Researcher: The target is the insertion element IS150 protein InsJ-like helix-turn-helix domain-containing protein from Actinomycetes.

Target sequence: MELTSQERAELQALVYSPDVVATVATRARIVLWHAEGRQKKDVAALAGVSRPTVDLWLNRYVTQGIAGLLDRPRGAGREQVPCPGRKLGR

Starting nanobody, numbered sequentially along the chain: EVQLVESGGGLVKPGGSLRLSCAASGRLFSLYTMAWFRQAPGKEREFVSAIDVFGSTYYADSVKGRFTISRDNAKNSLYLQMNSLRAEDTAVYYCAAAFPTADDVYDEEDYKYWGQGTLVTVSS

In silico complex, binder last:
Amino acid sequence: MELTSQERAELQALVYSPDVVATVATRARIVLWHAEGRQKKDVAALAGVSRPTVDLWLNRYVTQGIAGLLDRPRGAGREQVPCPGRKLGR
Amino acid sequence: EVQLVESGGGLVKPGGSLRLSCAASGRLFSLYTMAWFRQAPGKEREFVSAIDVFGSTYYADSVKGRFTISRDNAKNSLYLQMNSLRAEDTAVYYCAAAFPTADDVYDEEDYKYWGQGTLVTVSS
């Protein structure tokens, strides 16, 4: 797998940013380790995940790029009508 | 880390149009969820629009059909096209960013980076 300089920088940002949750960082590490030439079995061992999990994230990256590694945001709930008066009140 | 600078604010008559821009500094703009918020005098800051890293767009009900958010990742820029402007659209408009995603795109607390704002005045 060949990575451009920008692709490498994007993946590294997910790995090293304190604002990125550990699961997303691990997905980025999987792509980087595989791009270095490591076999999928060794990537799975390094990441602490199954071989099918490595395949999942590599395929997501190939088909969707870096967005495939992220968790999609959630908007307002699936409320019928209308949303609560307080926006995420907290 | 990103720094944000808004531009394009000004005075416009009701029914007019304005296009706001937000220039982002730094690398990896494409990984940020970007949003516009606004604050009218004496009111709380409110959500206007957002565009996430997946290309999905979000709008407050009060601006749907009149405002269009877009981004140009090659130029590190966020835009808000505002048409059919009304007096109630008068506010300071803020550009905001969340890295890499916002858990709730409507919640200002999810956005870590903010511009200084640009004033839009809609007046006869």

Modeller: All structures and outcomes here are computed rather than measured, with each effect drawn from comparing predicted interfaces.

Researcher: What does F54S, in the binder's CDR2, do in the first round?

Modeller: It ranks worse, so the starting design remains the parent sequence. Phe54 lies against target Ala67, Leu70, Asp71, Arg72 and Pro73, whereas the serine variant cannot be placed reliably. A small polar side chain probably cannot cover the surface that the ring does.

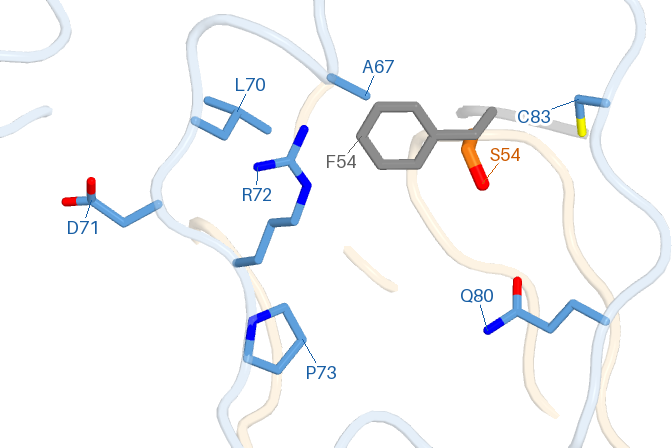
F54S, with the old side chain in gray, the new one in orange and target residues including Ala67, Leu70, Arg72 and Pro73 in blue. Here and below, any dashes link polar atoms that lie close in one sampled model; the text goes by what most predictions agree on, which may be fewer bonds.

Researcher: And S30V, in CDR1?

Modeller: Predicted binding is essentially unchanged, and the mutation is not kept. Ser30 hydrogen-bonds to target Glu10, while valine only rests against it. Elsewhere, binder Pro100 loses contact with target Leu14.

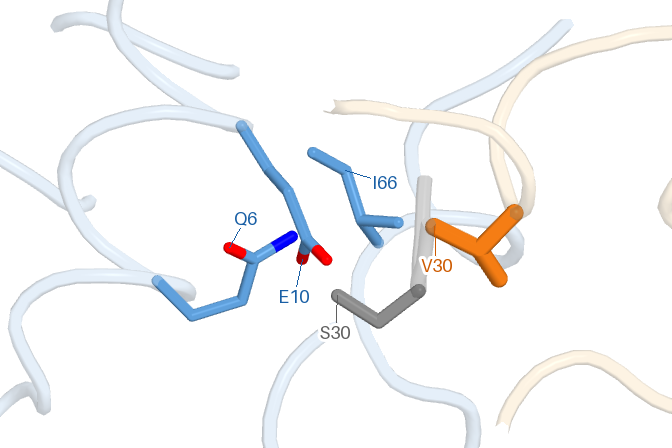
S30V beside target Gln6, Glu10 and Ile66.

Researcher: How does T101M in CDR3 fare?

Modeller: It is predicted to be neutral, so threonine stays. Thr101 touches target Leu70, and the longer methionine also reaches Pro73 as the binder shifts, but the added reach brings no evident gain.

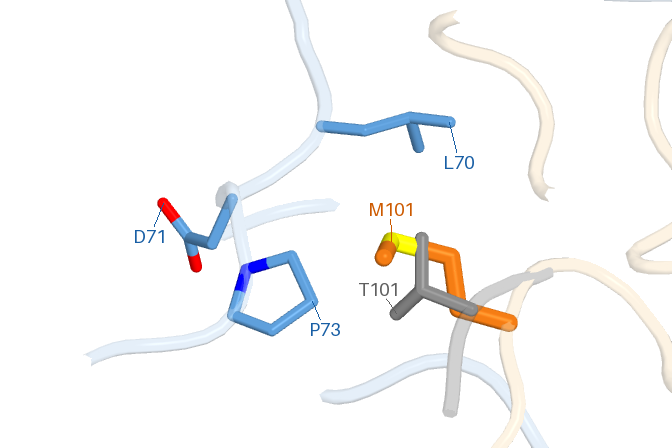
T101M with target Leu70, Asp71 and Pro73.

Researcher: What about P100I, one position earlier?

Modeller: That ranks better and becomes the parent sequence. Pro100 contacts target Leu14, Val20 and Leu70, of which isoleucine clearly retains only Leu70. The binder resettles, bringing its Leu28 onto target Ala13 and its Leu31 onto target Leu14, while its Lys112 loses a salt bridge to target Asp19. Removing proline's backbone constraint may let CDR1 sit more snugly on the target helix.

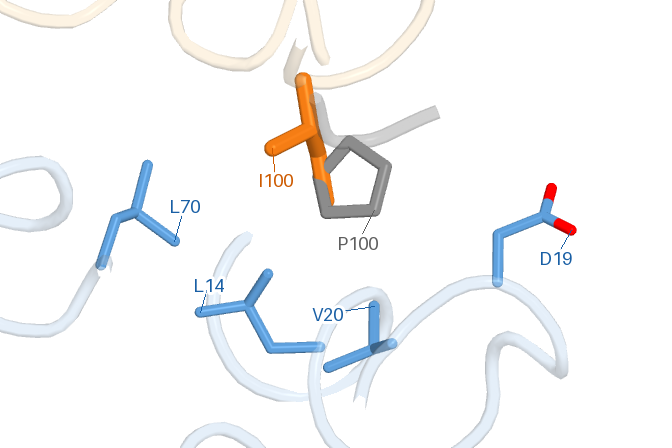
P100I among target Leu14, Asp19, Val20 and Leu70.

Researcher: With Ile100 in place, what does T101M do?

Modeller: Again predicted binding is about the same, and the mutation is left out. Threonine now just grazes target Pro73, and methionine just grazes Asp71, so neither seems to contribute much here.

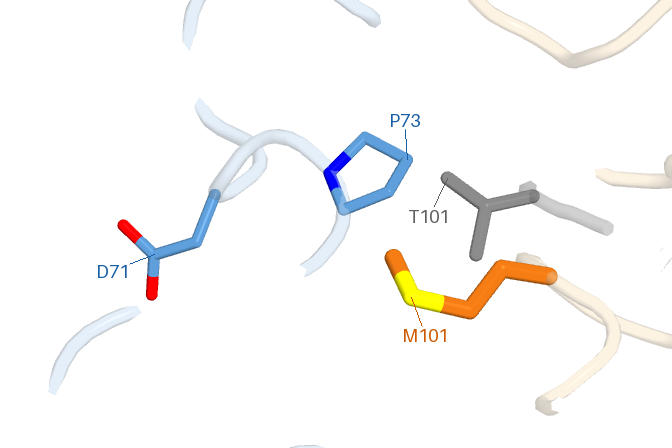
T101M near target Asp71 and Pro73.

Researcher: The next round is F54Y, in CDR2.

Modeller: It is predicted to be strongly deleterious, so Phe54 remains. The phenyl ring sits on target Ala67, Leu70, Arg72 and Pro73, but with tyrosine no dependable arrangement emerges. The only addition is a hydroxyl, which may lack room or a hydrogen-bonding partner.

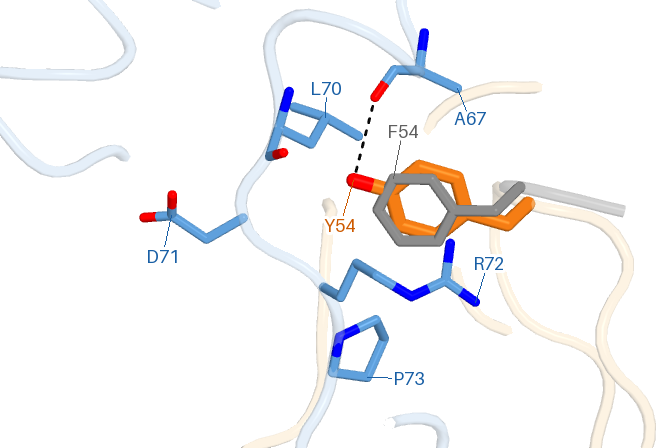
F54Y with target Ala67, Leu70, Asp71, Arg72 and Pro73.

Researcher: What comes of D104I, in CDR3?

Modeller: It ranks about level with the parent sequence and is not adopted. Neither side chain holds a consistent contact with the target. The binder moves and its Tyr106 meets target Pro82, without apparent benefit.

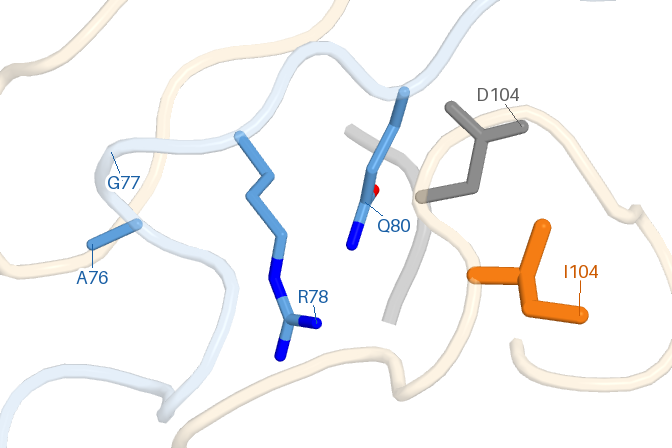
D104I near target Ala76, Gly77, Arg78 and Gln80.

Researcher: And S30V on the current parent sequence?

Modeller: Predicted binding is improved, and Val30 is carried forward. The hydrogen bond to target Glu10 gives way to packing against both Glu10 and Ile66, and a shift brings binder Phe99 against target Asp19. Valine lacks the Ile66 contact in the earlier, neutral round, so it may help only when the binder's orientation puts that nonpolar partner within reach.

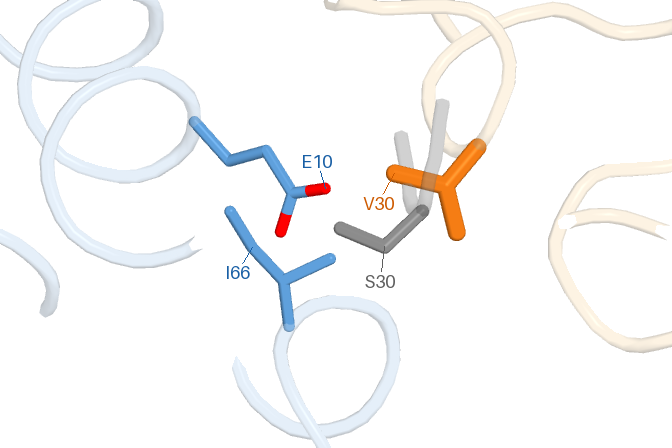
S30V with target Glu10 and Ile66.

Researcher: How about A102P, in CDR3?

Modeller: It is predicted to be beneficial and joins the parent sequence. The contacts don't explain why: neither residue steadily touches the target, and binder Phe99 comes away from target Asp19. Proline might stiffen the loop in a useful shape, but that is conjecture.

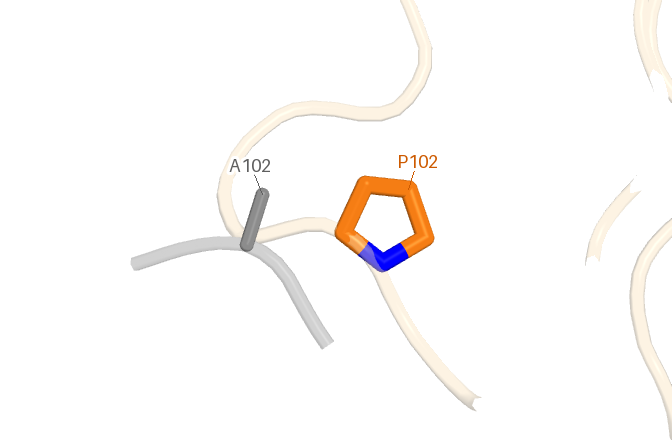
A102P, with no target residue near enough to be drawn.

Researcher: What happens with I100W in the same loop?

Modeller: The predicted effect is neutral, so Ile100 stays. Isoleucine here only brushes target Leu14, Val20 and Leu70, while tryptophan presses on Ala67 and Leu70 and hydrogen-bonds to the Asp71 backbone. As the binder repositions, its Leu28 gains target Leu14 and its Leu31 gains target Ala67 and Leu70. However, binder Val30 leaves target Glu10 and Ile66, and binder Arg27 loses a backbone hydrogen bond to target Gln6. The gains and losses plausibly cancel.

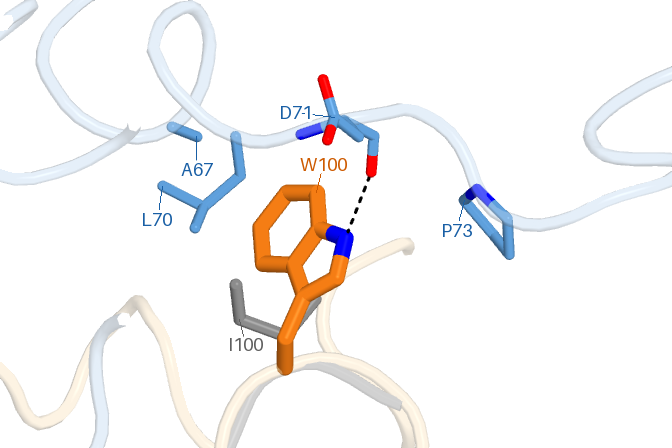
I100W with target Ala67, Leu70, Asp71 and Pro73, the old binder laid onto the new pose.

Researcher: Over in CDR1, what does L28G do?

Modeller: Predicted binding is sharply reduced, and leucine is retained. Leu28 lies across target Glu10 and Ala13, while glycine makes no lasting contact. The binder shifts, losing the hydrogen bond from its Arg27 to target Gln6, though its Phe99 regains target Asp19. Glycine probably both uncovers the helix and loosens the loop.

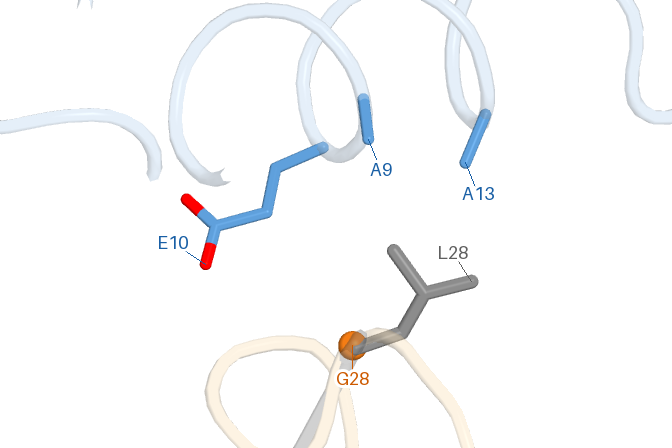
L28G beside target Ala9, Glu10 and Ala13.

Researcher: And L31N, further along CDR1?

Modeller: It ranks far worse and is dropped. Leu31 nestles among target Glu10, Leu14 and Ile66, whereas the asparagine variant's position is uncertain. A polar amide likely suits this largely hydrophobic spot poorly.

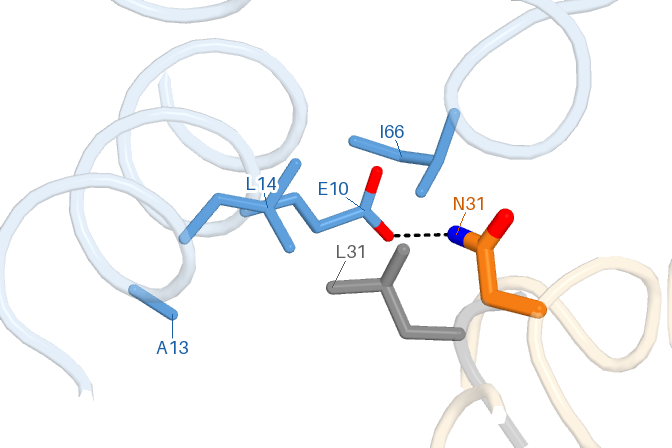
L31N with target Glu10, Ala13, Leu14 and Ile66.

Researcher: How does F54Y fare now that the binder has Val30 and Pro102?

Modeller: Once more, predicted binding is greatly reduced, and the parent sequence stands. Phenylalanine covers target Ala67 and Leu70 through Pro73, while tyrosine yields no trustworthy placement. Seeing this in both backgrounds suggests that the site itself disfavors the hydroxyl.

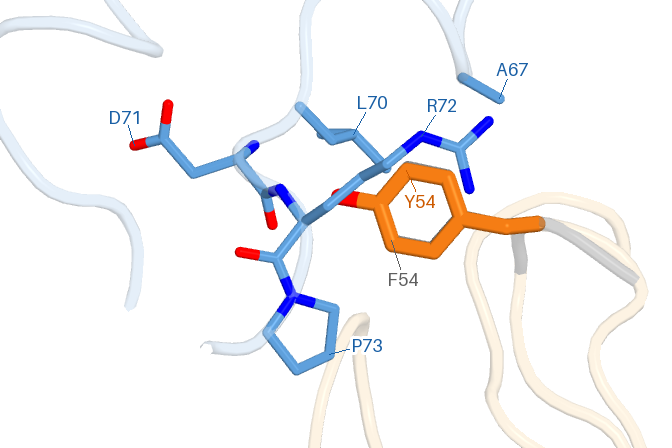
F54Y laid onto the earlier design's pose, with target Ala67, Leu70, Asp71, Arg72 and Pro73.

Researcher: What about L31V, in CDR1?

Modeller: That is predicted to be highly deleterious, so Leu31 stays. Leucine reaches target Glu10, Leu14 and Ile66, but the valine variant has no well-defined fit. Since both valine and asparagine fare badly, the site seems to need leucine's length and shape as well as its hydrophobicity.

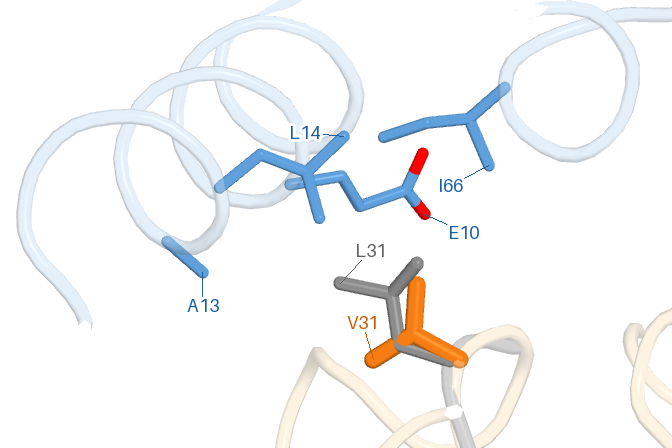
L31V laid onto the earlier design's pose, with target Glu10, Ala13, Leu14 and Ile66.

Researcher: And F54L, in CDR2?

Modeller: It ranks much worse and is not kept. Leucine holds on to target Ala67 and Arg72 but gives up Leu70, Asp71 and Pro73. Binder Asp52 meets target Pro73 in the shifted complex, which does not compensate. A branched aliphatic chain apparently cannot replace the broad, flat ring.

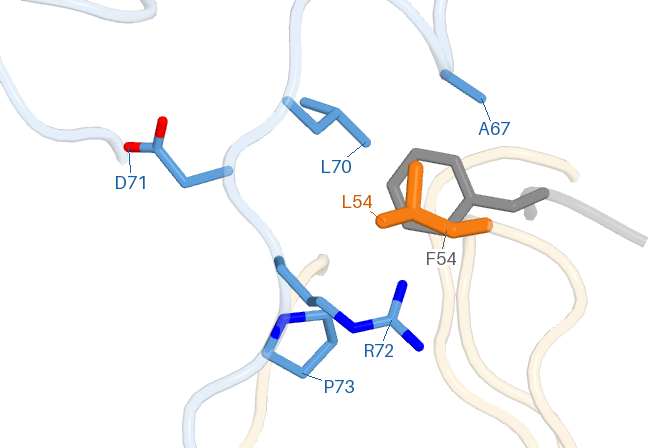
F54L with target Ala67, Leu70, Asp71, Arg72 and Pro73.

Researcher: What does S56D do, also in CDR2?

Modeller: Predicted binding is improved, and the mutation is kept. Ser56 has no stable contact with the target, whereas aspartate forms a salt bridge with target Arg72. Pairing with that positive charge, right beside binder Phe54, probably accounts for the gain.

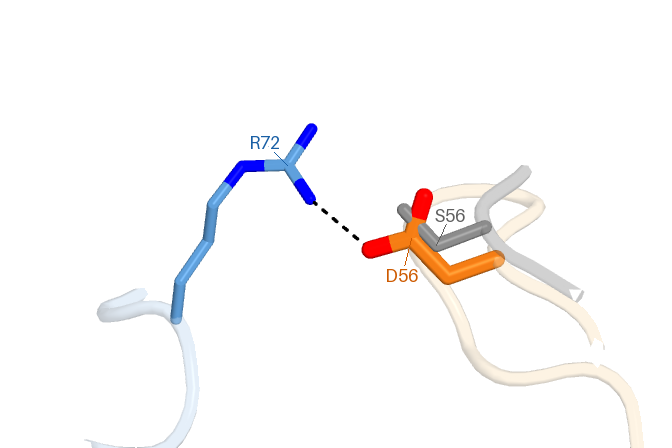
S56D with target Arg72.

Researcher: Which design ranks best overall?

Modeller: The one carrying S30V/S56D/P100I/A102P, which ranks far better than the start and has a confidently predicted interface.

Its sequence is: EVQLVESGGGLVKPGGSLRLSCAASGRLFVLYTMAWFRQAPGKEREFVSAIDVFGDTYYADSVKGRFTISRDNAKNSLYLQMNSLRAEDTAVYYCAAAFITPDDVYDEEDYKYWGQGTLVTVSS

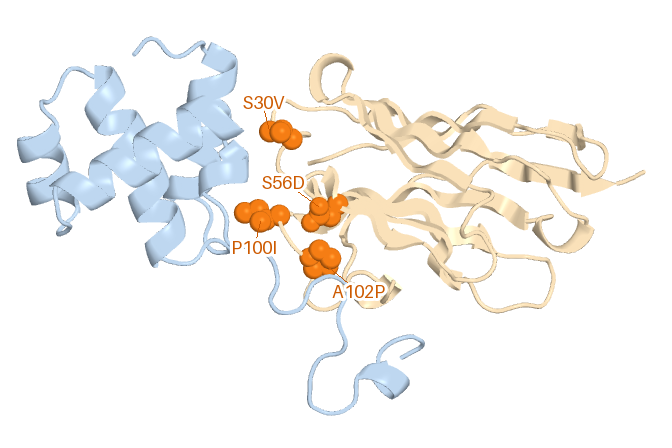
The whole final complex, with the target pale blue, the binder pale orange and the side chains that differ from the start as orange spheres.

Researcher: So what does this target want from a binder?

Modeller: The predictions favor closely fitted hydrophobic side chains. Binder Leu28 and Leu31, helped by Val30, cover the helical surface formed by target Glu10, Ala13, Leu14 and Ile66. Binder Phe54 spreads over target Ala67 and the loop from Leu70 to Pro73, with binder Val53 and Ile100 also meeting Leu70.

Around that core, they favor acidic side chains facing the target's arginines: binder Asp56 pairs with Arg72, and binder Asp107 and Glu109 pair with Arg90 in the final model, though no round tests those latter positions. In CDR3, they prefer isoleucine to proline at 100 and proline to alanine at 102, while Trp100, Met101 and Ile104 offer no clear gain.

They disfavor glycine at binder position 28, asparagine or valine at 31, and serine, leucine or even tyrosine at 54.